# Reading the interface between a minibinder and a PadR family regulator

The starting design was a 90-residue helical minibinder set against a PadR family transcriptional regulator from a Gemmatimonadota bacterium. All structures and effects here come from a prediction model rather than measurement, and real binding may differ.

Target sequence: MPRPSDPRTPPLRPPVFHILLALAGQDLHGLGIADEVEKASGGALELGPATLYRSLAELSDHGLVTVLPKGPPGADPRRKYYRITEPGRELVTTEATRLAGVLEVARARSVLPRGT

Starting binder: SNEDLDEALEAIEEAISEGAPIEELKEKAIEVADLLPPSEELEEAWWILAFLVDEYKEEKVLSPEQTERLMDAAMDLMEEFEKYIEELNQ

Folding the sequences together gives this model.
Amino acid sequence: MPRPSDPRTPPLRPPVFHILLALAGQDLHGLGIADEVEKASGGALELGPATLYRSLAELSDHGLVTVLPKGPPGADPRRKYYRITEPGRELVTTEATRLAGVLEVARARSVLPRGT
Amino acid sequence: SNEDLDEALEAIEEAISEGAPIEELKEKAIEVADLLPPSEELEEAWWILAFLVDEYKEEKVLSPEQTERLMDAAMDLMEEFEKYIEELNQ
């Protein structure tokens, strides 16, 4: 069975990038992550349960996210909540910066309409 | 809670039996995962169901075979939950 790519190697796979981006904004449980990923991607990325939790496990194994011992204030204490770690935050920041550079090229070549 | 998980498991079983669209099953499978207590047996059973939901993600209408596989996985998960509850009562 082939091994999956290291989640930290750019370019980040879309589930990896979008999960980290969602968690950079707030601590979330799985359904919240899926919802934020769908919204932030404009509906382009709808994570199935296996992909979502495989990605979360991979991110946790590499120290990019952690499962909280307690959810945020007002959260259901029985749900698993996830938090981005400092290495995870550094990773998503680096990838977002890389993508911003790609967008600048797209604008310079008139691939991306102005105002976007 | 175990009551919330029991309700979530009953909801996904009912949705499968009624021929709910795969998008609904996706959401219910995620809700189940968010409620799972730490148990290798429950997680393994959930993964089987989750892989099937991912496999069928693009289906507009599930075939009888696909529905049967989903139902088998859901029932296995419910059985593992019953075992988990029995162990807690010992």

The binder's second and third helices cradled the target's Pro49, Ala50 and Tyr53. From the second helix, Lys26, Ala29 and Ile30 met Pro49, Ala33 rested on Tyr53, and Asp34 hydrogen-bonded to Tyr53 while pairing with Arg79. The third helix supplied Trp46, Trp47, Ala50, Phe51 and Val53 as packing surface, and its Asp54 hydrogen-bonded to the target's Ala50 and Thr51. Near the binder's N-terminus, Asp4 formed a salt bridge with the target's Arg78.

Each variant was compared with the incumbent, the best design up to that point. All substitutions are in the binder.

## 1. D34R, L36E and K57H

Together, D34R, L36E and K57H were predicted to impair binding severely. The variant could not be placed reliably on the target. Asp34 had bonded to the target's Tyr53 and Arg79, so arginine there would plausibly turn attraction into repulsion. The binder's loop residues Leu36 and Lys57 had made only glancing contacts, but their part cannot be separated out.

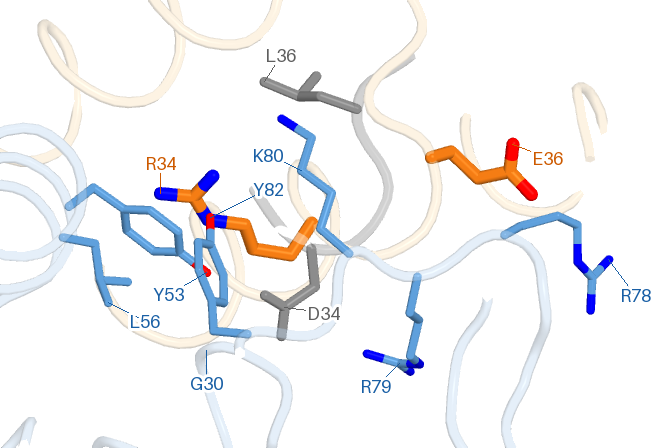
D34R and L36E overlaid on the earlier pose near the target's Tyr53, Arg79 and Lys80, with old side chains gray, new ones orange and target residues blue. Each close-up shows one of several predicted models, with close polar atoms joined by dashes; the text goes by what most predictions agree on, which may be fewer bonds.

## 2. D4T, A33G and F51Y

The combination of D4T, A33G and F51Y was predicted to improve binding greatly, and it became the incumbent. Where Ala33 had leaned on the target's Tyr53, Gly33 made backbone hydrogen bonds to Tyr53 and Lys80. Next door, Asp34 added a backbone hydrogen bond to Tyr53, and both it and Leu35 settled against the target's Arg79.

Removing a methyl group may have let the end of the second helix approach more closely, although no variant isolated that change. Thr4 gave up the salt bridge with the target's Arg78, while Tyr51 touched the target's Ala50 as phenylalanine had.

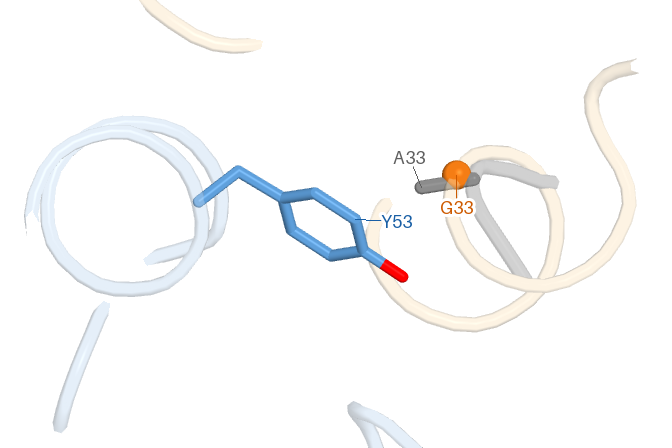
A33G beside the target's Tyr53.

## 3. I30L

I30L was predicted to impair binding. In the second helix, Ile30 had fitted among the target's Gly30, Leu31, Pro49 and Leu52, whereas leucine reached only Leu31 and Pro49. The binder also lost Lys26's contact with Pro49 and Gly33's hydrogen bond to Tyr53. These side chains are isomers, so the patch appears to care where the branch sits.

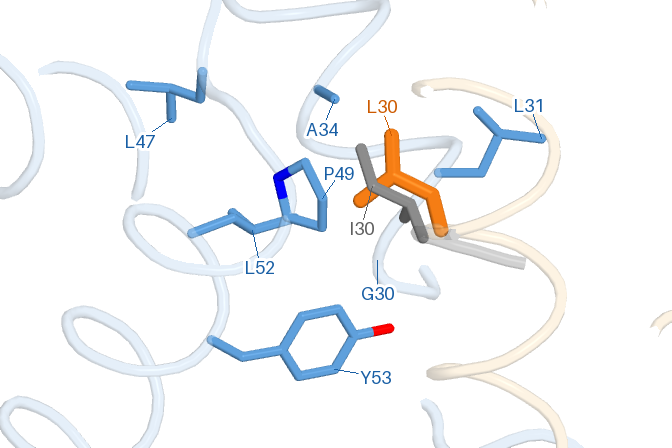
I30L among the target's Gly30, Leu31, Pro49 and Leu52.

## 4. K26Y, W47Y and D54Y

A large loss of binding was predicted for K26Y, W47Y and D54Y, with no dependable binding arrangement. Lys26 had paired with the target's Glu38 and lain along Gly48 and Pro49, while Trp47 had covered the target's Ala50, Tyr53 and Arg54. Asp54 had accepted hydrogen bonds at the start of that target helix, a site that generally welcomes a small, negative group. Any of these replacements could have been costly.

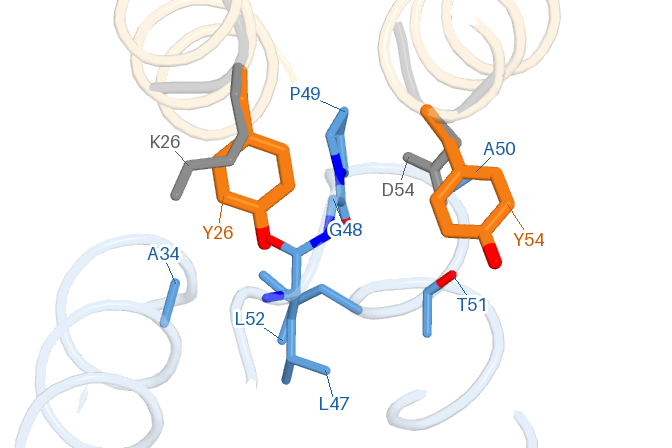
D54Y and K26Y overlaid on the earlier pose around the target's Gly48, Pro49, Ala50 and Thr51.

## 5. K26R, E31R and D34T

With K26R, E31R and D34T, predicted binding fell sharply and the binder's placement became uncertain. Arginine preserved the charge of Lys26, and Glu31 had no consistent partner in the incumbent. Asp34, however, hydrogen-bonded to the target's Tyr53 and the backbone of Gly30, Leu31 and Lys80. Threonine probably could not reproduce that network, and extra positive charge near the target's Arg79 may have added to the cost.

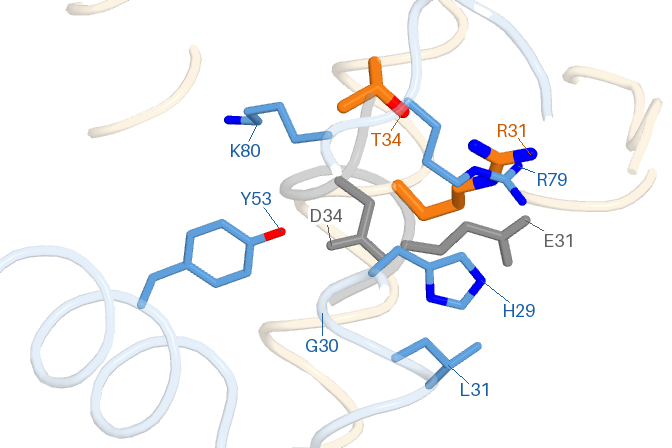
D34T and E31R overlaid on the earlier pose near the target's Gly30, Leu31, Tyr53 and Arg79.

## 6. L36M, Y51F and K57S

L36M, Y51F and K57S were expected to impair binding heavily. The binder docked differently: position 36 moved from the target's Lys80 to Pro49, and position 51 left the target's Ala50 for Arg79, Lys80 and Tyr82. Ser57 had no lasting contact. The light contacts these positions had made do not explain such a shift.

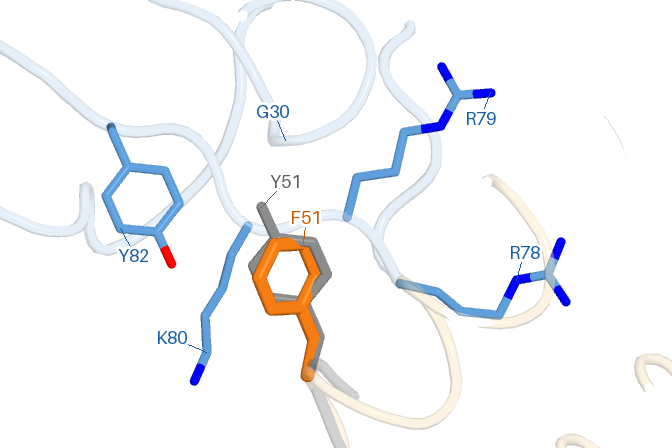
Y51F near the target's Arg79, Lys80 and Tyr82, with the old binder overlaid on the new pose.

## 7. E31D, L35F and D54Q

For E31D, L35F and D54Q, the prediction was much weaker binding. No trustworthy complex emerged. Glutamine is longer than Asp54 and uncharged, which may have spoiled the hydrogen bonds to the target's Ala50 and Thr51. Phenylalanine also put a rigid ring where Leu35 had met the target's Arg79, so the cause remained ambiguous.

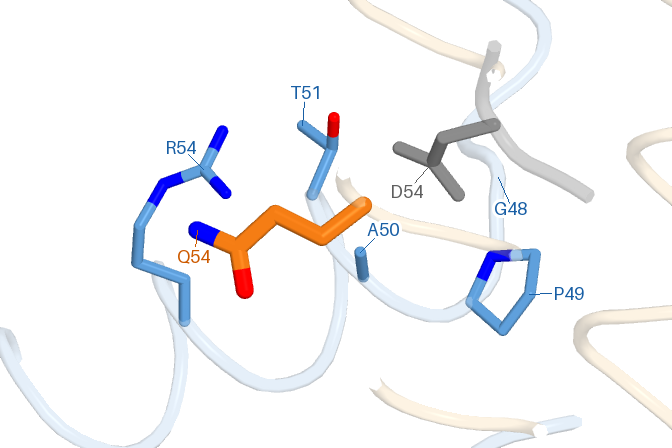
D54Q overlaid on the earlier pose beside the target's Gly48, Ala50 and Thr51.

## 8. I30E, D34V and Y51H

Introducing I30E, D34V and Y51H was predicted to impair binding drastically. The binder shifted, and none of the new residues kept hold of the target. Glu30 brought charge to a position that had faced a hydrophobic patch, while Val34 offered no side-chain hydrogen bonding. Both look like chemical mismatches, though His51 may also have contributed.

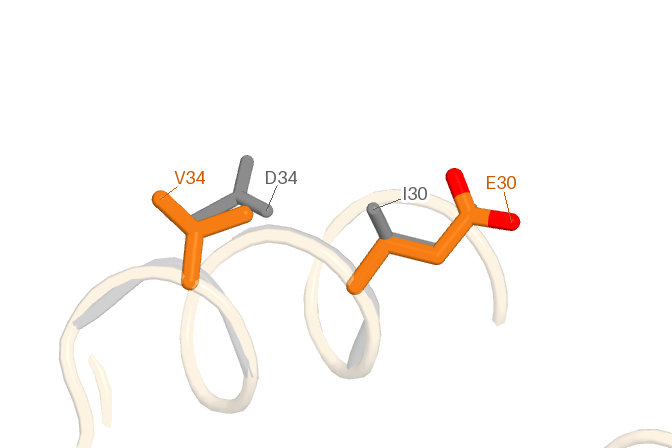
D34V and I30E with the old binder overlaid on the new pose and no target residue close enough to draw.

## 9. L35I

On its own, L35I caused a steep drop in predicted binding, leaving the docking unresolved. Leu35 had rested against the target's Arg79 at the end of the binder's second helix. Isoleucine branches closer to the backbone and may have disturbed the neighbouring Gly33 and Asp34. The lost contact alone hardly explains the size of the effect.

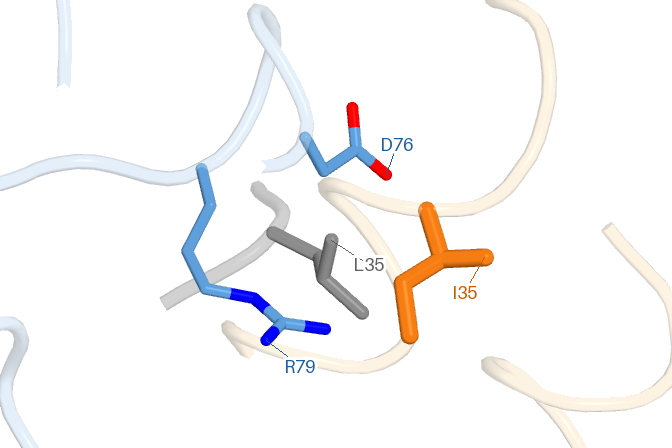
L35I overlaid on the earlier pose near the target's Asp76 and Arg79.

## 10. V53M

Weaker binding was predicted for V53M. From the third helix, methionine still touched the target's Pro49, but the binder's Lys26 lost contact with the target's Gly48. The longer side chain gained no new partner and may have crowded a spot that valine already filled.

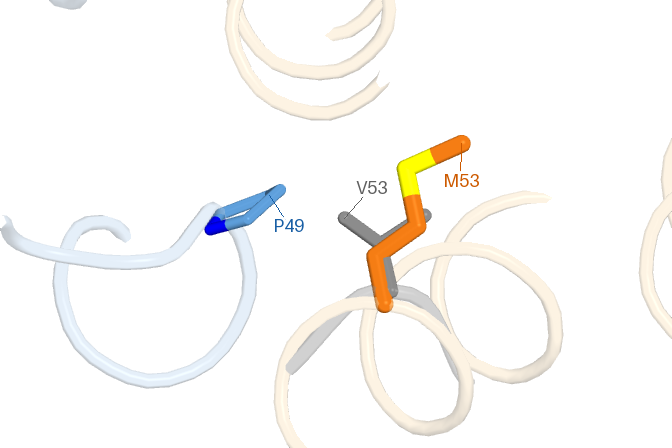
V53M against the target's Pro49.

## 11. D34P

D34P was predicted to impair binding profoundly, and the model found no convincing fit. Proline removes both the carboxylate and the backbone NH, and it tends to distort helices. The result supports the importance of Asp34's network around the target's Gly30, Leu31, Tyr53 and Lys80, without separating lost bonds from backbone strain.

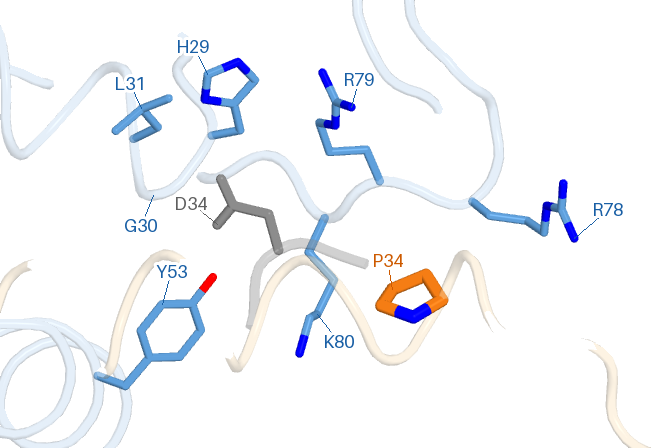
D34P overlaid on the earlier pose among the target's Gly30, Leu31, Tyr53 and Lys80.

## 12. K26D, D34G and L36F

Predicted binding was far poorer with K26D, D34G and L36F. The complex was too uncertain to read new contacts from. Asp26 reversed the charge that had paired with the target's Glu38, and Gly34 discarded the side chain that had bonded to Gly30, Leu31 and Tyr53. Either could account for the loss, whatever Phe36 did near the target's Lys80.

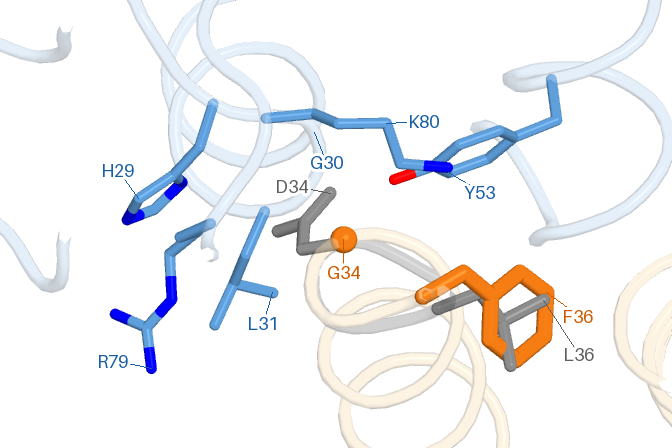
D34G and L36F overlaid on the earlier pose near the target's Gly30, Tyr53 and Lys80.

## 13. A29W, D34W and W47I

The set A29W, D34W and W47I was expected to impair binding markedly. It yielded no well-defined complex. Tryptophan was probably too bulky for Ala29's place against the target's Pro49 or for Asp34's polar niche. Ile47 also removed a broad aromatic surface that had covered the target's Ala50, Tyr53 and Arg54.

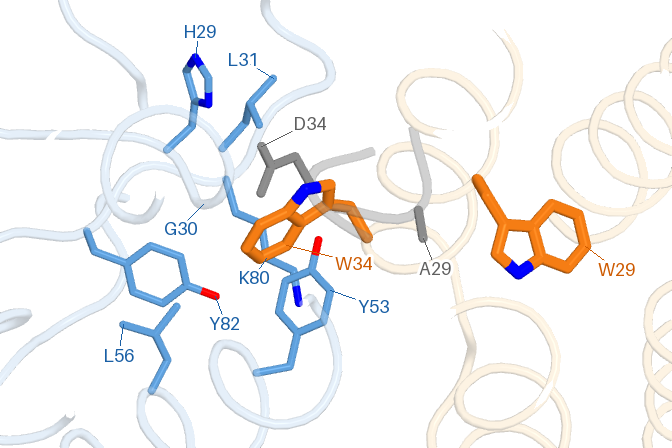
D34W and A29W with the target's Gly30, Leu31, Tyr53 and Lys80.

## 14. E27M

E27M was predicted to improve binding and was carried forward as the incumbent. In the second helix, Glu27 had touched the target's Leu31 while sitting near the target's negatively charged Asp35. Methionine kept the Leu31 contact without the charge. The gain likely came from relieving repulsion and giving the leucine a more hydrophobic neighbour.

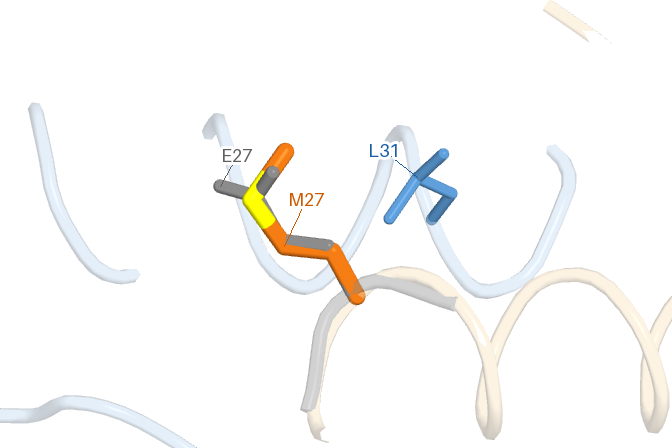
E27M beside the target's Leu31.

## 15. N2Y, E3N and D54F

N2Y, E3N and D54F brought a major loss in predicted binding. The binder took up another position, and its N-terminal residues lost their backbone hydrogen bonds to the target's Arg78 and Arg79. Phe54 lay among the target's Tyr53, Leu56, Val67 and Tyr82, away from Asp54's partners Ala50 and Thr51. Those new hydrophobic contacts evidently did not make up for the original arrangement.

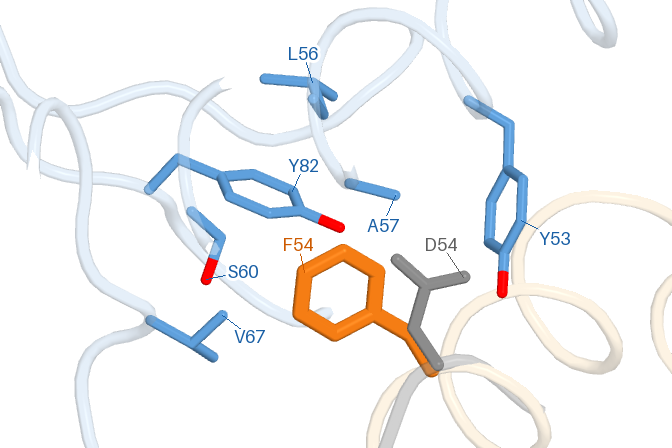
D54F near the target's Tyr53, Leu56, Val67 and Tyr82, with the old binder overlaid on the new pose.

## 16. L35A

L35A was predicted to impair binding. Leu35 had lain against the target's Arg78 and Arg79, whereas alanine only grazed Arg78. The binder's Thr4 picked up contacts with Arg78, but Asn2 lost its backbone hydrogen bond to Arg79. Alanine was less damaging than isoleucine had been on the previous incumbent, suggesting that a smaller side chain costs packing while a wrongly shaped one disrupts more.

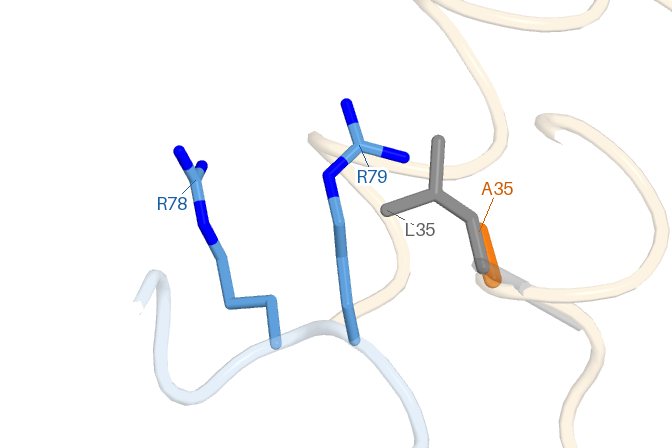
L35A beside the target's Arg78 and Arg79.

## 17. T4D, L36M and E40R

Combining T4D, L36M and E40R lowered predicted binding. Asp4 restored the salt bridge with the target's Arg78, yet the binder's Asn2 lost its backbone hydrogen bond to Arg79. Met36 still only brushed the target's Lys80, and Arg40 stayed out of the interface. Regaining the salt bridge was not enough to make this combination favorable.

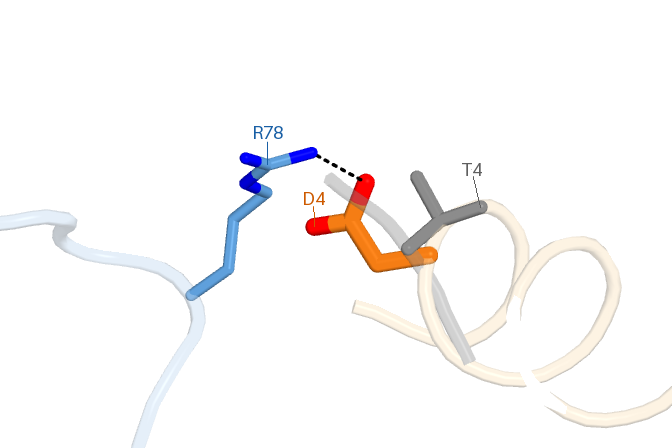
T4D next to the target's Arg78.

## 18. I48F

I48F left predicted binding essentially unchanged, so the incumbent stayed. Although position 48 follows Trp47 in the third helix, neither isoleucine nor phenylalanine there made sustained contact with the target.

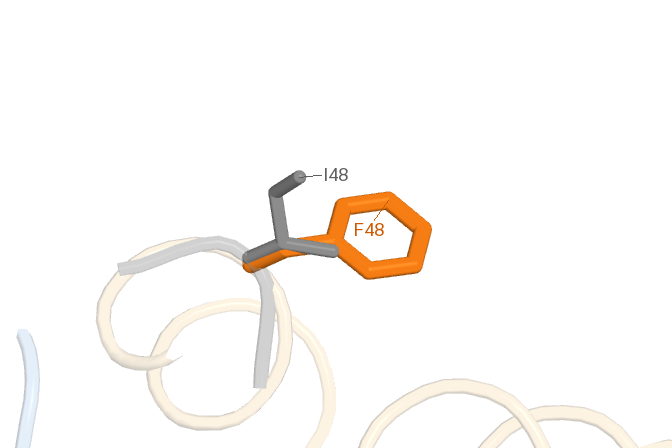
I48F, with no target residue close enough to draw.

## 19. I12L

No appreciable change in binding was predicted for I12L, and it was not kept. Position 12 lay in the first helix, clear of the target with either side chain, which probably explains why this isomer swap was tolerated.

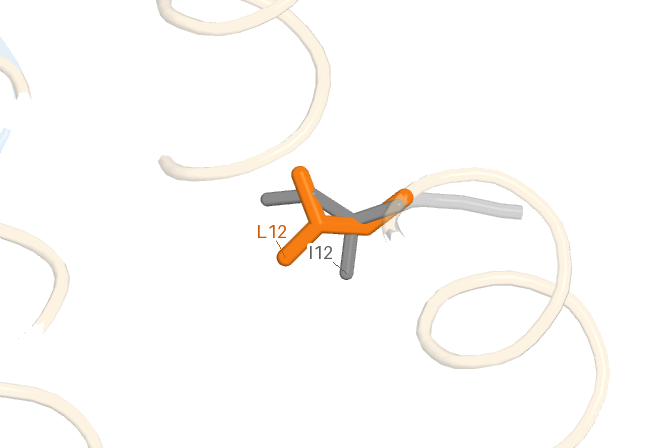
I12L, with no target residue near enough to be shown.

## What the predictions favor for this target

The best design was variant 14, carrying D4T, E27M, A33G and F51Y. It was predicted to bind far better than the start, with a confidently modelled interface.

Final binder: SNETLDEALEAIEEAISEGAPIEELKMKAIEVGDLLPPSEELEEAWWILAYLVDEYKEEKVLSPEQTERLMDAAMDLMEEFEKYIEELNQ

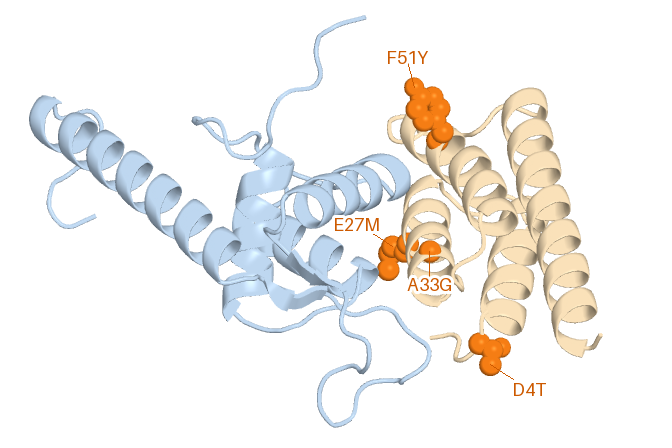
The whole final complex, with the target pale blue, the binder pale orange and side chains that differ from the start as orange spheres.

The predictions favored a close hydrophobic fit around the target's Leu31, Pro49, Ala50 and Tyr53. On the binder, that meant isoleucine at 30, compact valine at 53 and uncharged methionine at 27, each supported by a single substitution. Lys26, Ala29, Trp46, Trp47 and Ala50 completed the surface but were never tested alone.

The polar anchors appeared to be the binder's Asp34, bonding to the target's Gly30, Leu31 and Tyr53, and Asp54, bonding to Ala50 and Thr51. Every variant replacing either was predicted to bind far worse, though nearly all carried other changes. Glycine at 33 accompanied new backbone hydrogen bonds, and leucine at 35 best suited the target's Arg78 and Arg79.

The predictions argued against bulky or uncharged replacements for the two aspartates, reshaped side chains at 30 and 35, extra length at 53, and negative charge at 27 near the target's Asp35.